Interviewer: What is the target, and where does the binder sit on it?

Designer: It is the protein component of bacterial ribonuclease P, an enzyme that processes transfer RNA precursors. The site combines an exposed strand, nearby aromatic side chains and an arginine-rich helix.

Interviewer: Here is the target sequence: MRRQLRLRRRTDFDAVFQRGKLLSNRMLVLRSLPNQLPHNRYGFTTSKRLGNAVVRNRVRRRLREGIRSLQARPGWDVVVSARIAAAQADFHQLKTAVANLFARAGILAKDPDASGGEKLP

And here is the starting 70-residue minibinder: SEKAFKEAAIEESRDFDDDLGRLLKVEASREGDEIVVEQVFIKKSNGKEQDVTVVFDLDGNVKFLFESEH

The two are predicted to dock like this:
């Protein structure tokens, strides 16, 4: 029972890698897939090329902090993968990079009456 | 060891997310060449449950960290 639940969650992340909508910028790759749940699920990957364990942990933490500052709509599985440039970025740069991808992916919450607030070109 | 991976995952998770409060559950399992540690915390800010899963390679490096909102 518990083993089956873990496999489903792992399989769901594999599905995001396989079937998710892929967007990128200089610092990050984002994959997103609707999940049919009332909440979002986030995965964070960093390769060993990014740096040592301290650097990788810092990047993951900053990405999470950037996501927390956004108003994401529920119902999304999202994987954020850091590219080499992310290890050299300051927090403001990473936050801007995350916001760019979330906006382009259409994940950001919109006021129903304010739907004219379009993503930046 | 299993205990070591559980302790590492708890530490990594609390460093990752400072809103994690009381730990309700932690389980570790080996799945191929990965160690998967699944955890449930109570969030400090709202008292709701927060799931956090940390996946390690066999050398102890974090490969994935997964969390779900509630």
């Amino acid at each position: 029972m518990r083993r089956q639940l873990r496999l489903r969650r792992r399989t769901d992340f594999d599905a995001v890698f396989q079937r998710g909508k892929l967007l990128s910028n200089r610092m990050l790759v984002l994959r997103s897939l609707p999940n049919q749940l009332p909440h979002n699920r986030y995965g964070f990957t960093t390769s060993k090329r990014l740096g040592n364990a301290v650097v990788r942990n810092r990047v993951r933490r900053r990405l999470r902090e950037g996501i927390r500052s956004l108003q994401a709509r529920p119902g999304w599985d999202v994987v954020v993968s850091a590219r080499i440039a992310a290890a050299q970025a300051d927090f403001h740069q990473l936050k801007t990079a995350v916001a760019n991808l979330f906006a382009r992916a259409g994940i950001l919450a919109k006021d129903p009456d304010a739907s004219g607030g379009e993503k930046l070109p | 060891s299993e205990k070591a991976f559980k302790e590492a995952a708890i530490e990594e998770s609390r460093d990752f997310d400072d809103d994690l409060g009381r730990l309700l559950k932690v389980e570790a399992s080996r799945e191929g060449d990965e160690i998967v540690v699944e955890q449930v915390f109570i969030k400090k800010s709202n008292g709701k449950e927060q799931d956090v899963t940390v996946v390690f390679d066999l050398d102890g490096n974090v490969k994935f960290l997964f969390e779900s909102e509630h």

How do they meet?

Designer: The binder's fourth strand pairs with the target's backbone at Tyr42 and Phe44, while its first helix faces target Arg60, Arg61 and Arg64. All structures and outcomes here are computed, not measured. Each mutant is compared with the template, the best design so far.

Interviewer: Suppose I claim E27R/F64M binds better than the starting design. Do you agree?

Designer: Yes, it is predicted to bind better and becomes the template. On the fourth strand, Met64 keeps phenylalanine's contacts with target Phe17 and Thr45, perhaps fitting more flexibly. Binder Arg27 brings a like charge near target Arg2, so the contacts don't readily explain the gain.

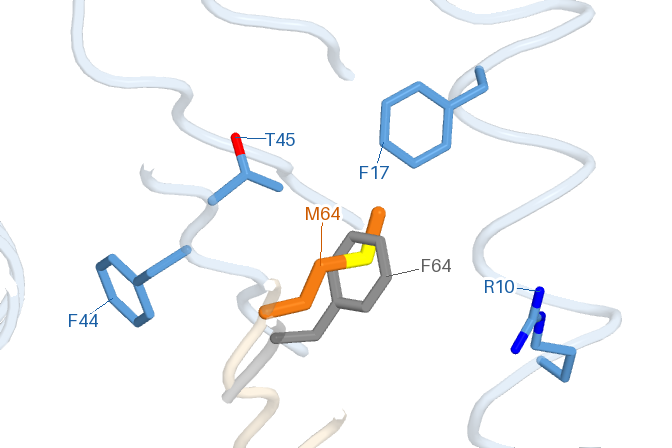
F64M beside target Phe17 and Thr45, with the old side chain gray, the new one orange and target residues blue. Dashes in these pictures mark polar contacts in a single prediction; only those that persist from model to model count as bonds in the text.

Interviewer: Does binding survive E38I/E69N intact?

Designer: No, predicted binding weakens. Ile38, on the binder's second strand, gives up a salt bridge to target Arg9. Near the binder's end, Asn69 loses glutamate's hydrogen bonds to target Asn40 and its packing against Tyr42.

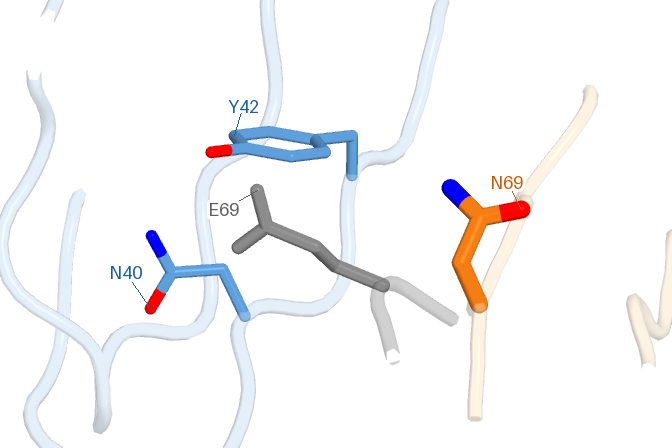
E69N with target Asn40 and Tyr42.

Interviewer: Would L65Y/F66L make the binder better?

Designer: Probably not; it looks worse in the model. Binder Tyr65 keeps the backbone bond to target Phe44 and adds packing there, but binder Phe16 loses that contact, suggesting competition for space. Binder Leu66 still meets target Phe13 but no longer Gly43.

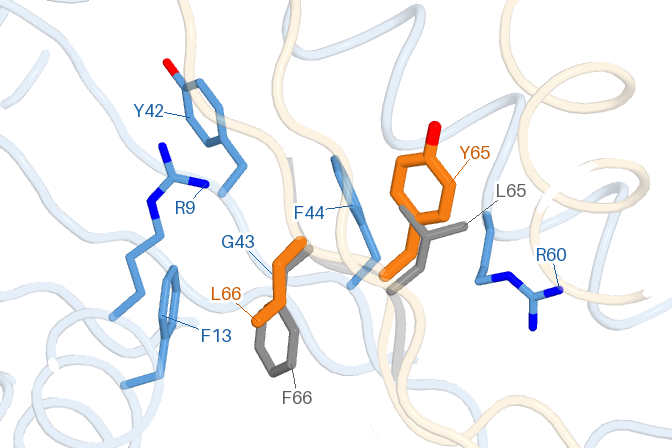
L65Y/F66L with target Phe13, Gly43 and Phe44.

Interviewer: Is F16E/E69L harmful or helpful to the complex?

Designer: Very harmful, by prediction, with no reliable binding arrangement. The template's Phe16 lies against target Phe44, Arg60, Arg61 and Arg64, and glutamate may replace that broad surface poorly despite its complementary charge. Binder Glu69, which meets target Asn40 and Tyr42, changes too, so the cause is uncertain.

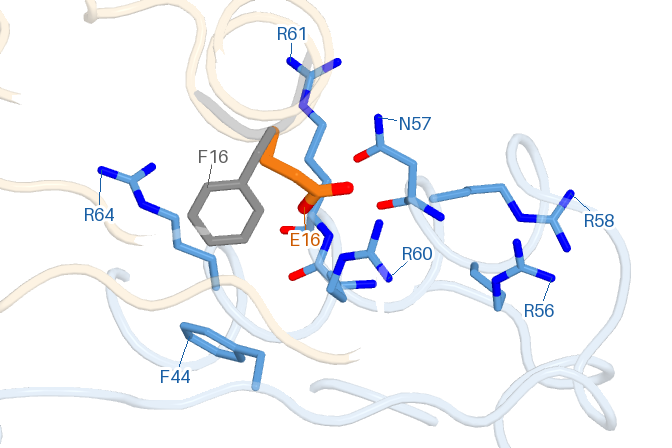
F16E overlaid on the template's pose, with target Phe44, Arg60, Arg61 and Arg64.

Interviewer: Is it true that D51N/N61L leaves binding unaffected?

Designer: No, predicted binding drops sharply. Third-strand Asn51 gains a hydrogen bond to target Arg9, but the binder shifts. Its loop residue 61 moves from target Lys48 to Ser47, its Val62 leaves target Arg60, and its Met64 leaves target Phe17 and Thr45. The lost packing probably outweighs the new bond.

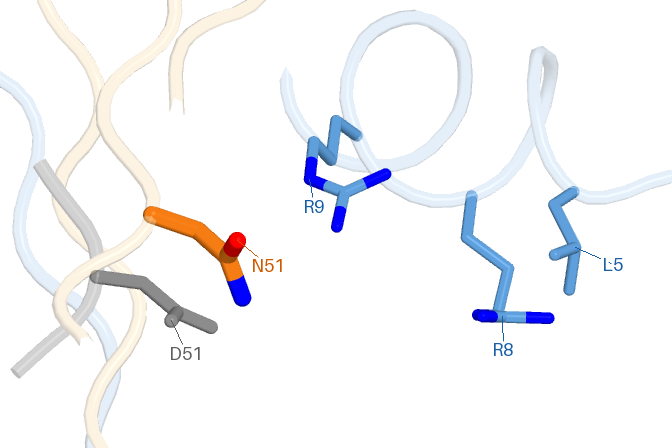
D51N with target Leu5, Arg8 and Arg9.

Interviewer: Say E12Q/D18P beats the template. Agree or disagree?

Designer: Agree, it is expected to bind better, and both substitutions carry forward. In the binder's helix, Gln12 trades a salt bridge with target Arg60 for a hydrogen bond and still bonds to Asn57. Binder Asp15 gains a salt bridge to target Arg61. Pro18 makes no lasting target contact, though it may stiffen the binder's loop.

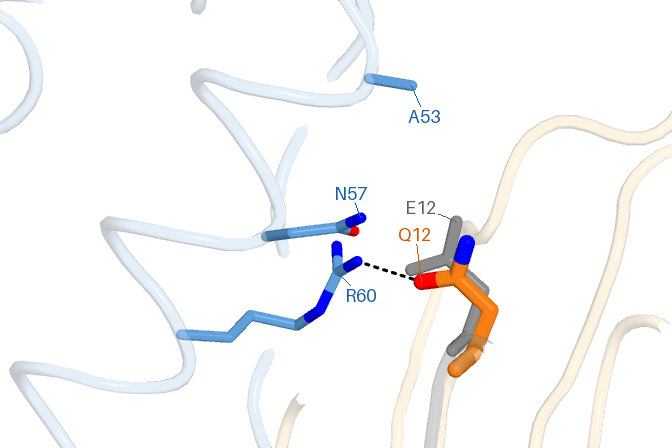
E12Q with target Asn57 and Arg60.

Interviewer: Does binding hold up under D15E/F16V/E34L/E67I?

Designer: No, it weakens in the prediction. Binder positions 15, 34 and 67 lose their salt bridges to target Arg61, Arg10 and Arg64, respectively, and the smaller Val16 no longer reaches target Phe44. New salt bridges elsewhere apparently fail to compensate.

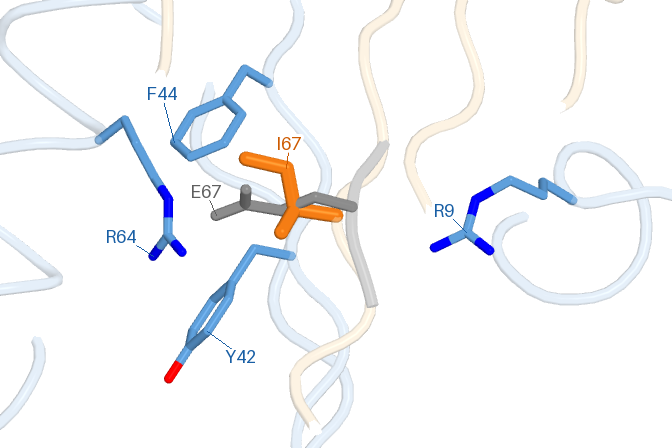
E67I with target Tyr42, Phe44 and Arg64.

Interviewer: Would F16V/L65I/E67I/H70D be an improvement?

Designer: Probably not; modelled binding is far worse. The binder docks differently: Ile67 pairs with target Phe44 and Thr46 instead of Tyr42, and terminal Asp70 reaches target Lys48. Binder Val16 ends up away from the arginine-rich helix that phenylalanine covers.

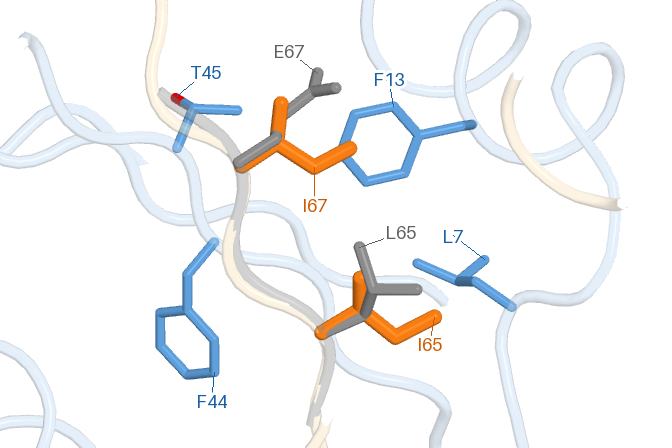
E67I and L65I with target Leu7, Phe44 and Thr45, the template overlaid on the mutant's pose.

Interviewer: Does D15A/L65I help or harm the complex?

Designer: It is predicted to do great harm. Binder Ala15 cannot form the salt bridge to target Arg61. The strand pairing also slips, with Ile65 bonding to target Asn40 and Tyr42 instead of Phe44. Both mutants carrying Ile65 move, which casts suspicion on it without isolating it.

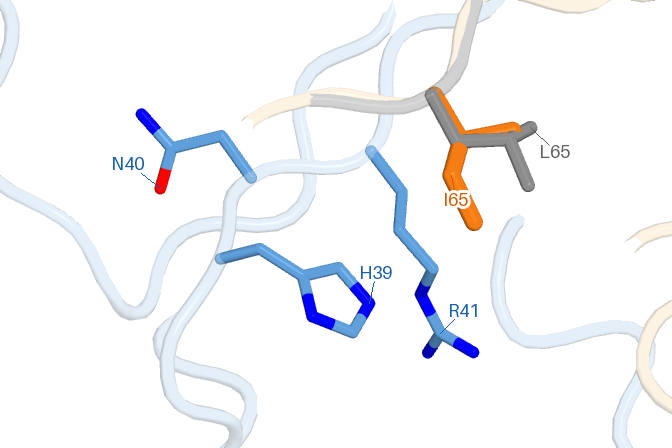
L65I with target His39, Asn40 and Arg41, the template overlaid on the mutant's pose.

Interviewer: Would binding be unchanged by K63I/E69V?

Designer: No, it is expected to drop. Binder Val69 preserves the contacts with target Asn40 and Tyr42, but Ile63 loses the backbone hydrogen bond to target Thr46. That end of the strand pairing may be loosening.

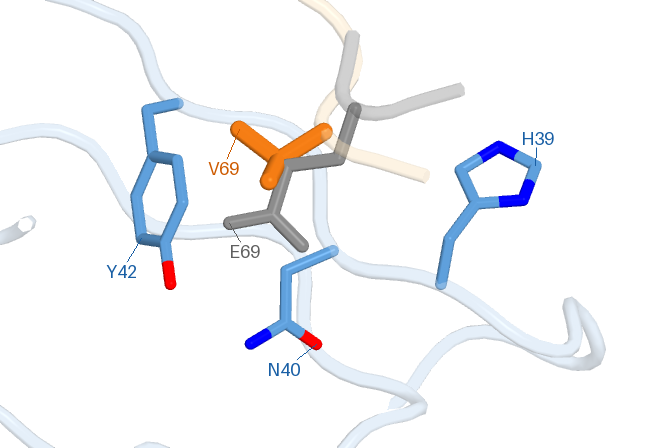
E69V with target His39, Asn40 and Tyr42.

Interviewer: Take the claim that D17N/K25N/F66L/E67R is a better binder. Do you agree?

Designer: I disagree; it is predicted to be far worse, and its placement is uncertain. The template's Asp17 and Glu67 both form salt bridges with target Arg64. Neutralizing one and reversing the other plausibly turns attraction into repulsion, although the other substitutions may contribute.

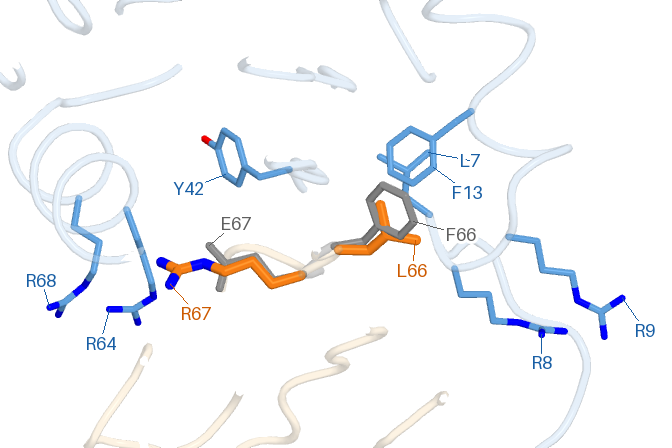
E67R and F66L overlaid on the template's pose, with target Phe13, Tyr42 and Arg64.

Interviewer: Does binding come through S29T/E38K/N46S/F66G intact?

Designer: Yes, and predicted binding improves, making this the template. Binder Lys38 hydrogen-bonds to the backbone of target Arg10. Gly66 gives up the ring's packing against target Phe13 and Gly43, while binder Met64 now reaches Phe13, perhaps using the freed space. Binder Thr29 and Ser46 make no persistent target contact. No substitution can take the credit alone.

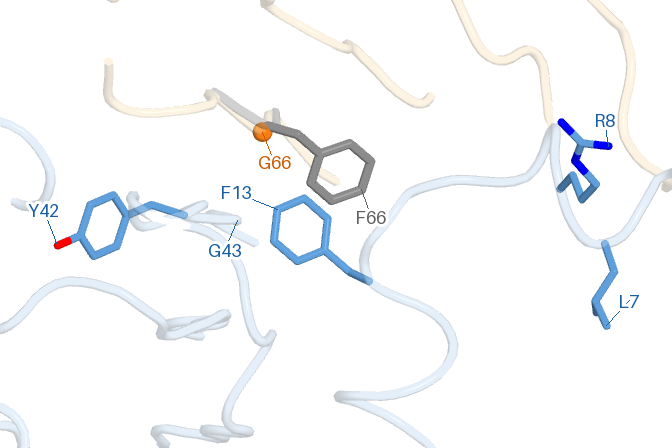
F66G with target Phe13, Tyr42 and Gly43.

Interviewer: Would G66F/E67T improve the binder?

Designer: Probably not; the prediction is much worse. The restored ring meets target Phe13 and Gly43 again, but the binder shifts and its Met64 loses Phe13. Binder Thr67 keeps the backbone bond to target Tyr42 but lacks the charge to pair with Arg64.

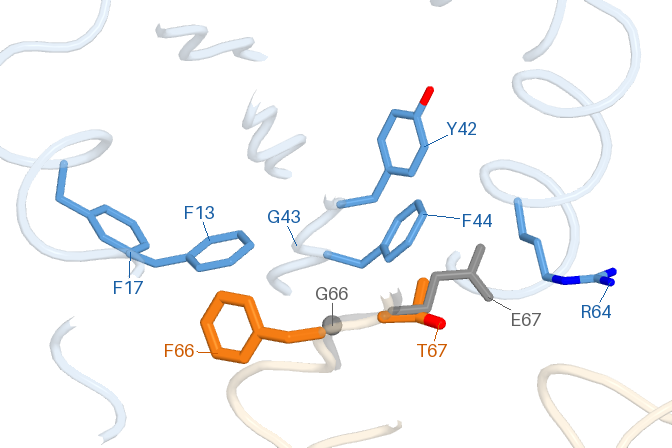
E67T and G66F with target Phe13, Tyr42, Gly43 and Arg64.

Interviewer: Is Q12H/K43D helpful or harmful?

Designer: Strongly harmful in the model. Binder His12 loses glutamine's hydrogen bond to target Arg60, perhaps because the ring cannot reach the same way. Asp43, on the second strand, removes a positive charge near target Arg64 and Arg68, which sounds useful, but forms no stable contact itself.

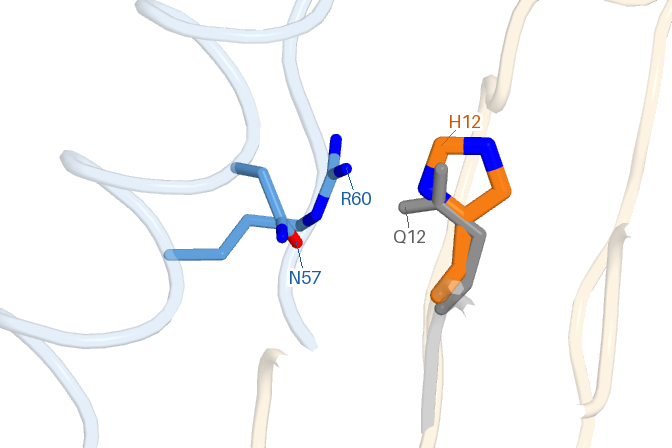
Q12H with target Asn57 and Arg60.

Interviewer: Is it true that Q12T/K38E makes no difference?

Designer: No, computed binding falls steeply. The binder's shorter Thr12 only grazes target Arg60. Its Glu38 exchanges the bond to target Arg10's backbone for a salt bridge with Arg8, and the binder shifts. An added charge pair need not improve the whole interface.

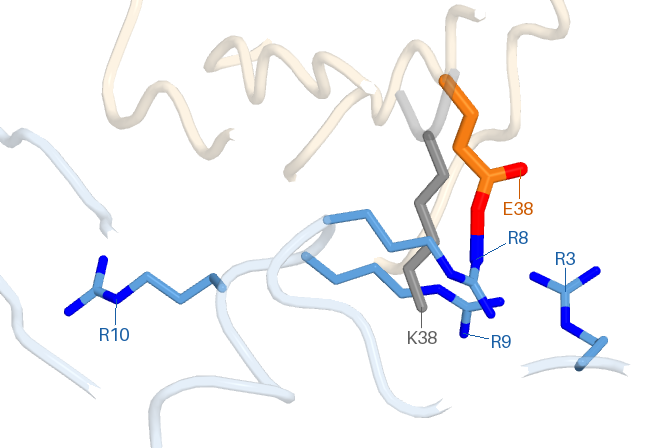
K38E with target Arg8, Arg9 and Arg10.

Interviewer: Suppose Q12Y/K43E/G66V/E69H outbinds the template. Agree or disagree?

Designer: Disagree; it is predicted to bind far worse. Binder Tyr12 hydrogen-bonds to target Asn57 and Arg60, Val66 meets target Phe13 and Gly43, and His69 keeps the backbone bond to target Asn40. However, binder Glu43 finds no steady partner, and the binder's Asn61 and Val62 lose target Arg56 and Arg60. Those losses may only partly explain so large a drop.

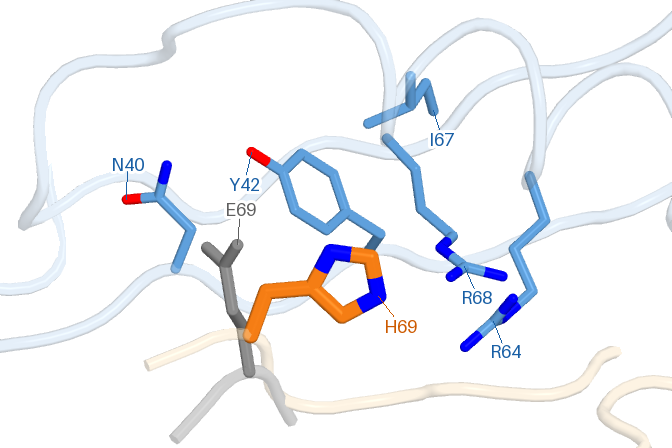
E69H with target Asn40 and Tyr42.

Interviewer: Does binding survive G60L/S68D?

Designer: No, it is expected to weaken greatly, and no dependable complex emerges. The template's Ser68 hydrogen-bonds to target His39 and rests against Arg41, a fit aspartate may disturb. Binder Gly60 has no regular target contact, but its loop may need glycine's flexibility.

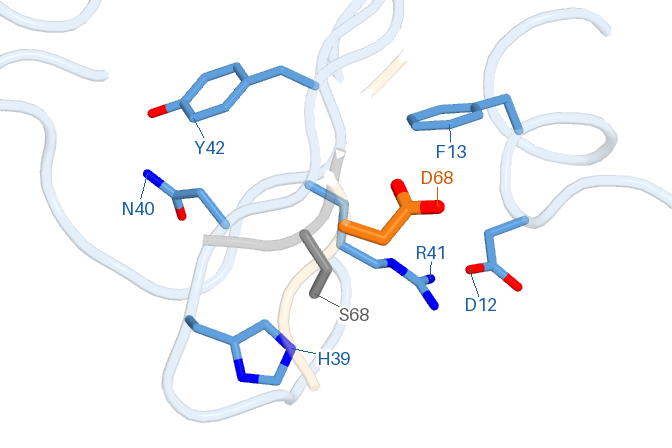
S68D overlaid on the template's pose, with target His39, Asn40 and Arg41.

Interviewer: Would M64P/E67G make a better binder?

Designer: Probably not; it looks far worse, and the model cannot place it with confidence. The template's Met64 nestles against target Phe13, Phe17 and Thr45. Proline lacks both that reach and a backbone NH, and likely distorts the strand. Binder Gly67 also removes the charge that pairs with target Arg64.

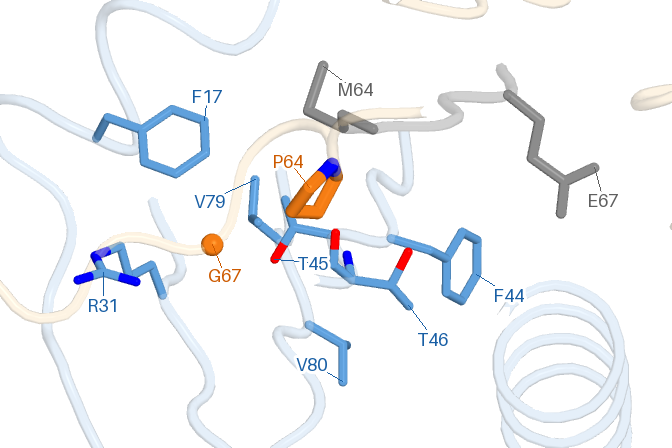
M64P/E67G overlaid on the template's pose, with target Phe17, Phe44 and Thr45.

Interviewer: Which design comes out best overall?

Designer: The one carrying E12Q/D18P/E27R/S29T/E38K/N46S/F64M/F66G. It is predicted to bind far better than the start, with a confidently modelled interface.

Its sequence is: SEKAFKEAAIEQSRDFDPDLGRLLKVRATREGDEIVVKQVFIKKSSGKEQDVTVVFDLDGNVKMLGESEH

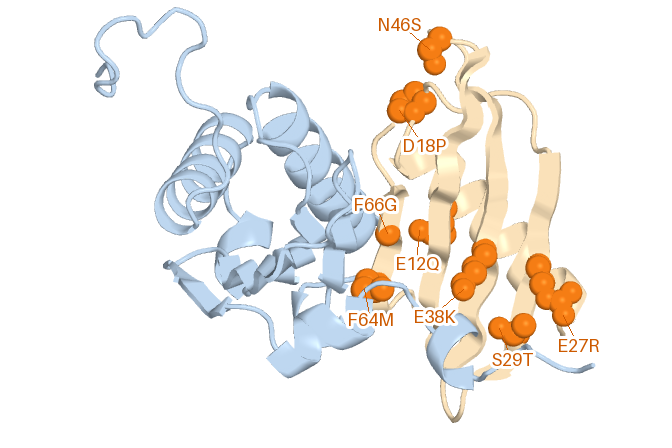
The whole final complex, with the target pale blue, the binder pale orange and side chains that differ from the start as orange spheres.

Interviewer: So what does this target want from a binder?

Designer: The predictions favor a strand held in register, with the backbone of binder positions 63, 65, 67 and 69 bonded to target Thr46, Phe44, Tyr42 and Asn40. Along the binder's strand they favor a flexible hydrophobic residue at 64 together with glycine at 66, leucine at 65 and a small polar serine at 68.

Facing the target's helix, they favor an aromatic ring at binder position 16, glutamine at 12 for target Arg60, and acids at 15, 17 and 67 for target Arg61 and Arg64. Binder Asn61 and Val62 hold target Arg56 and Arg60, while binder Glu34 and Lys38 engage target Arg10.

They disfavor shrinking the ring at 16, removing those acids, putting proline in the pairing strand, or adding negative charge simply because the target is positive. Since every mutant combines substitutions, these preferences are inferences about residues working together.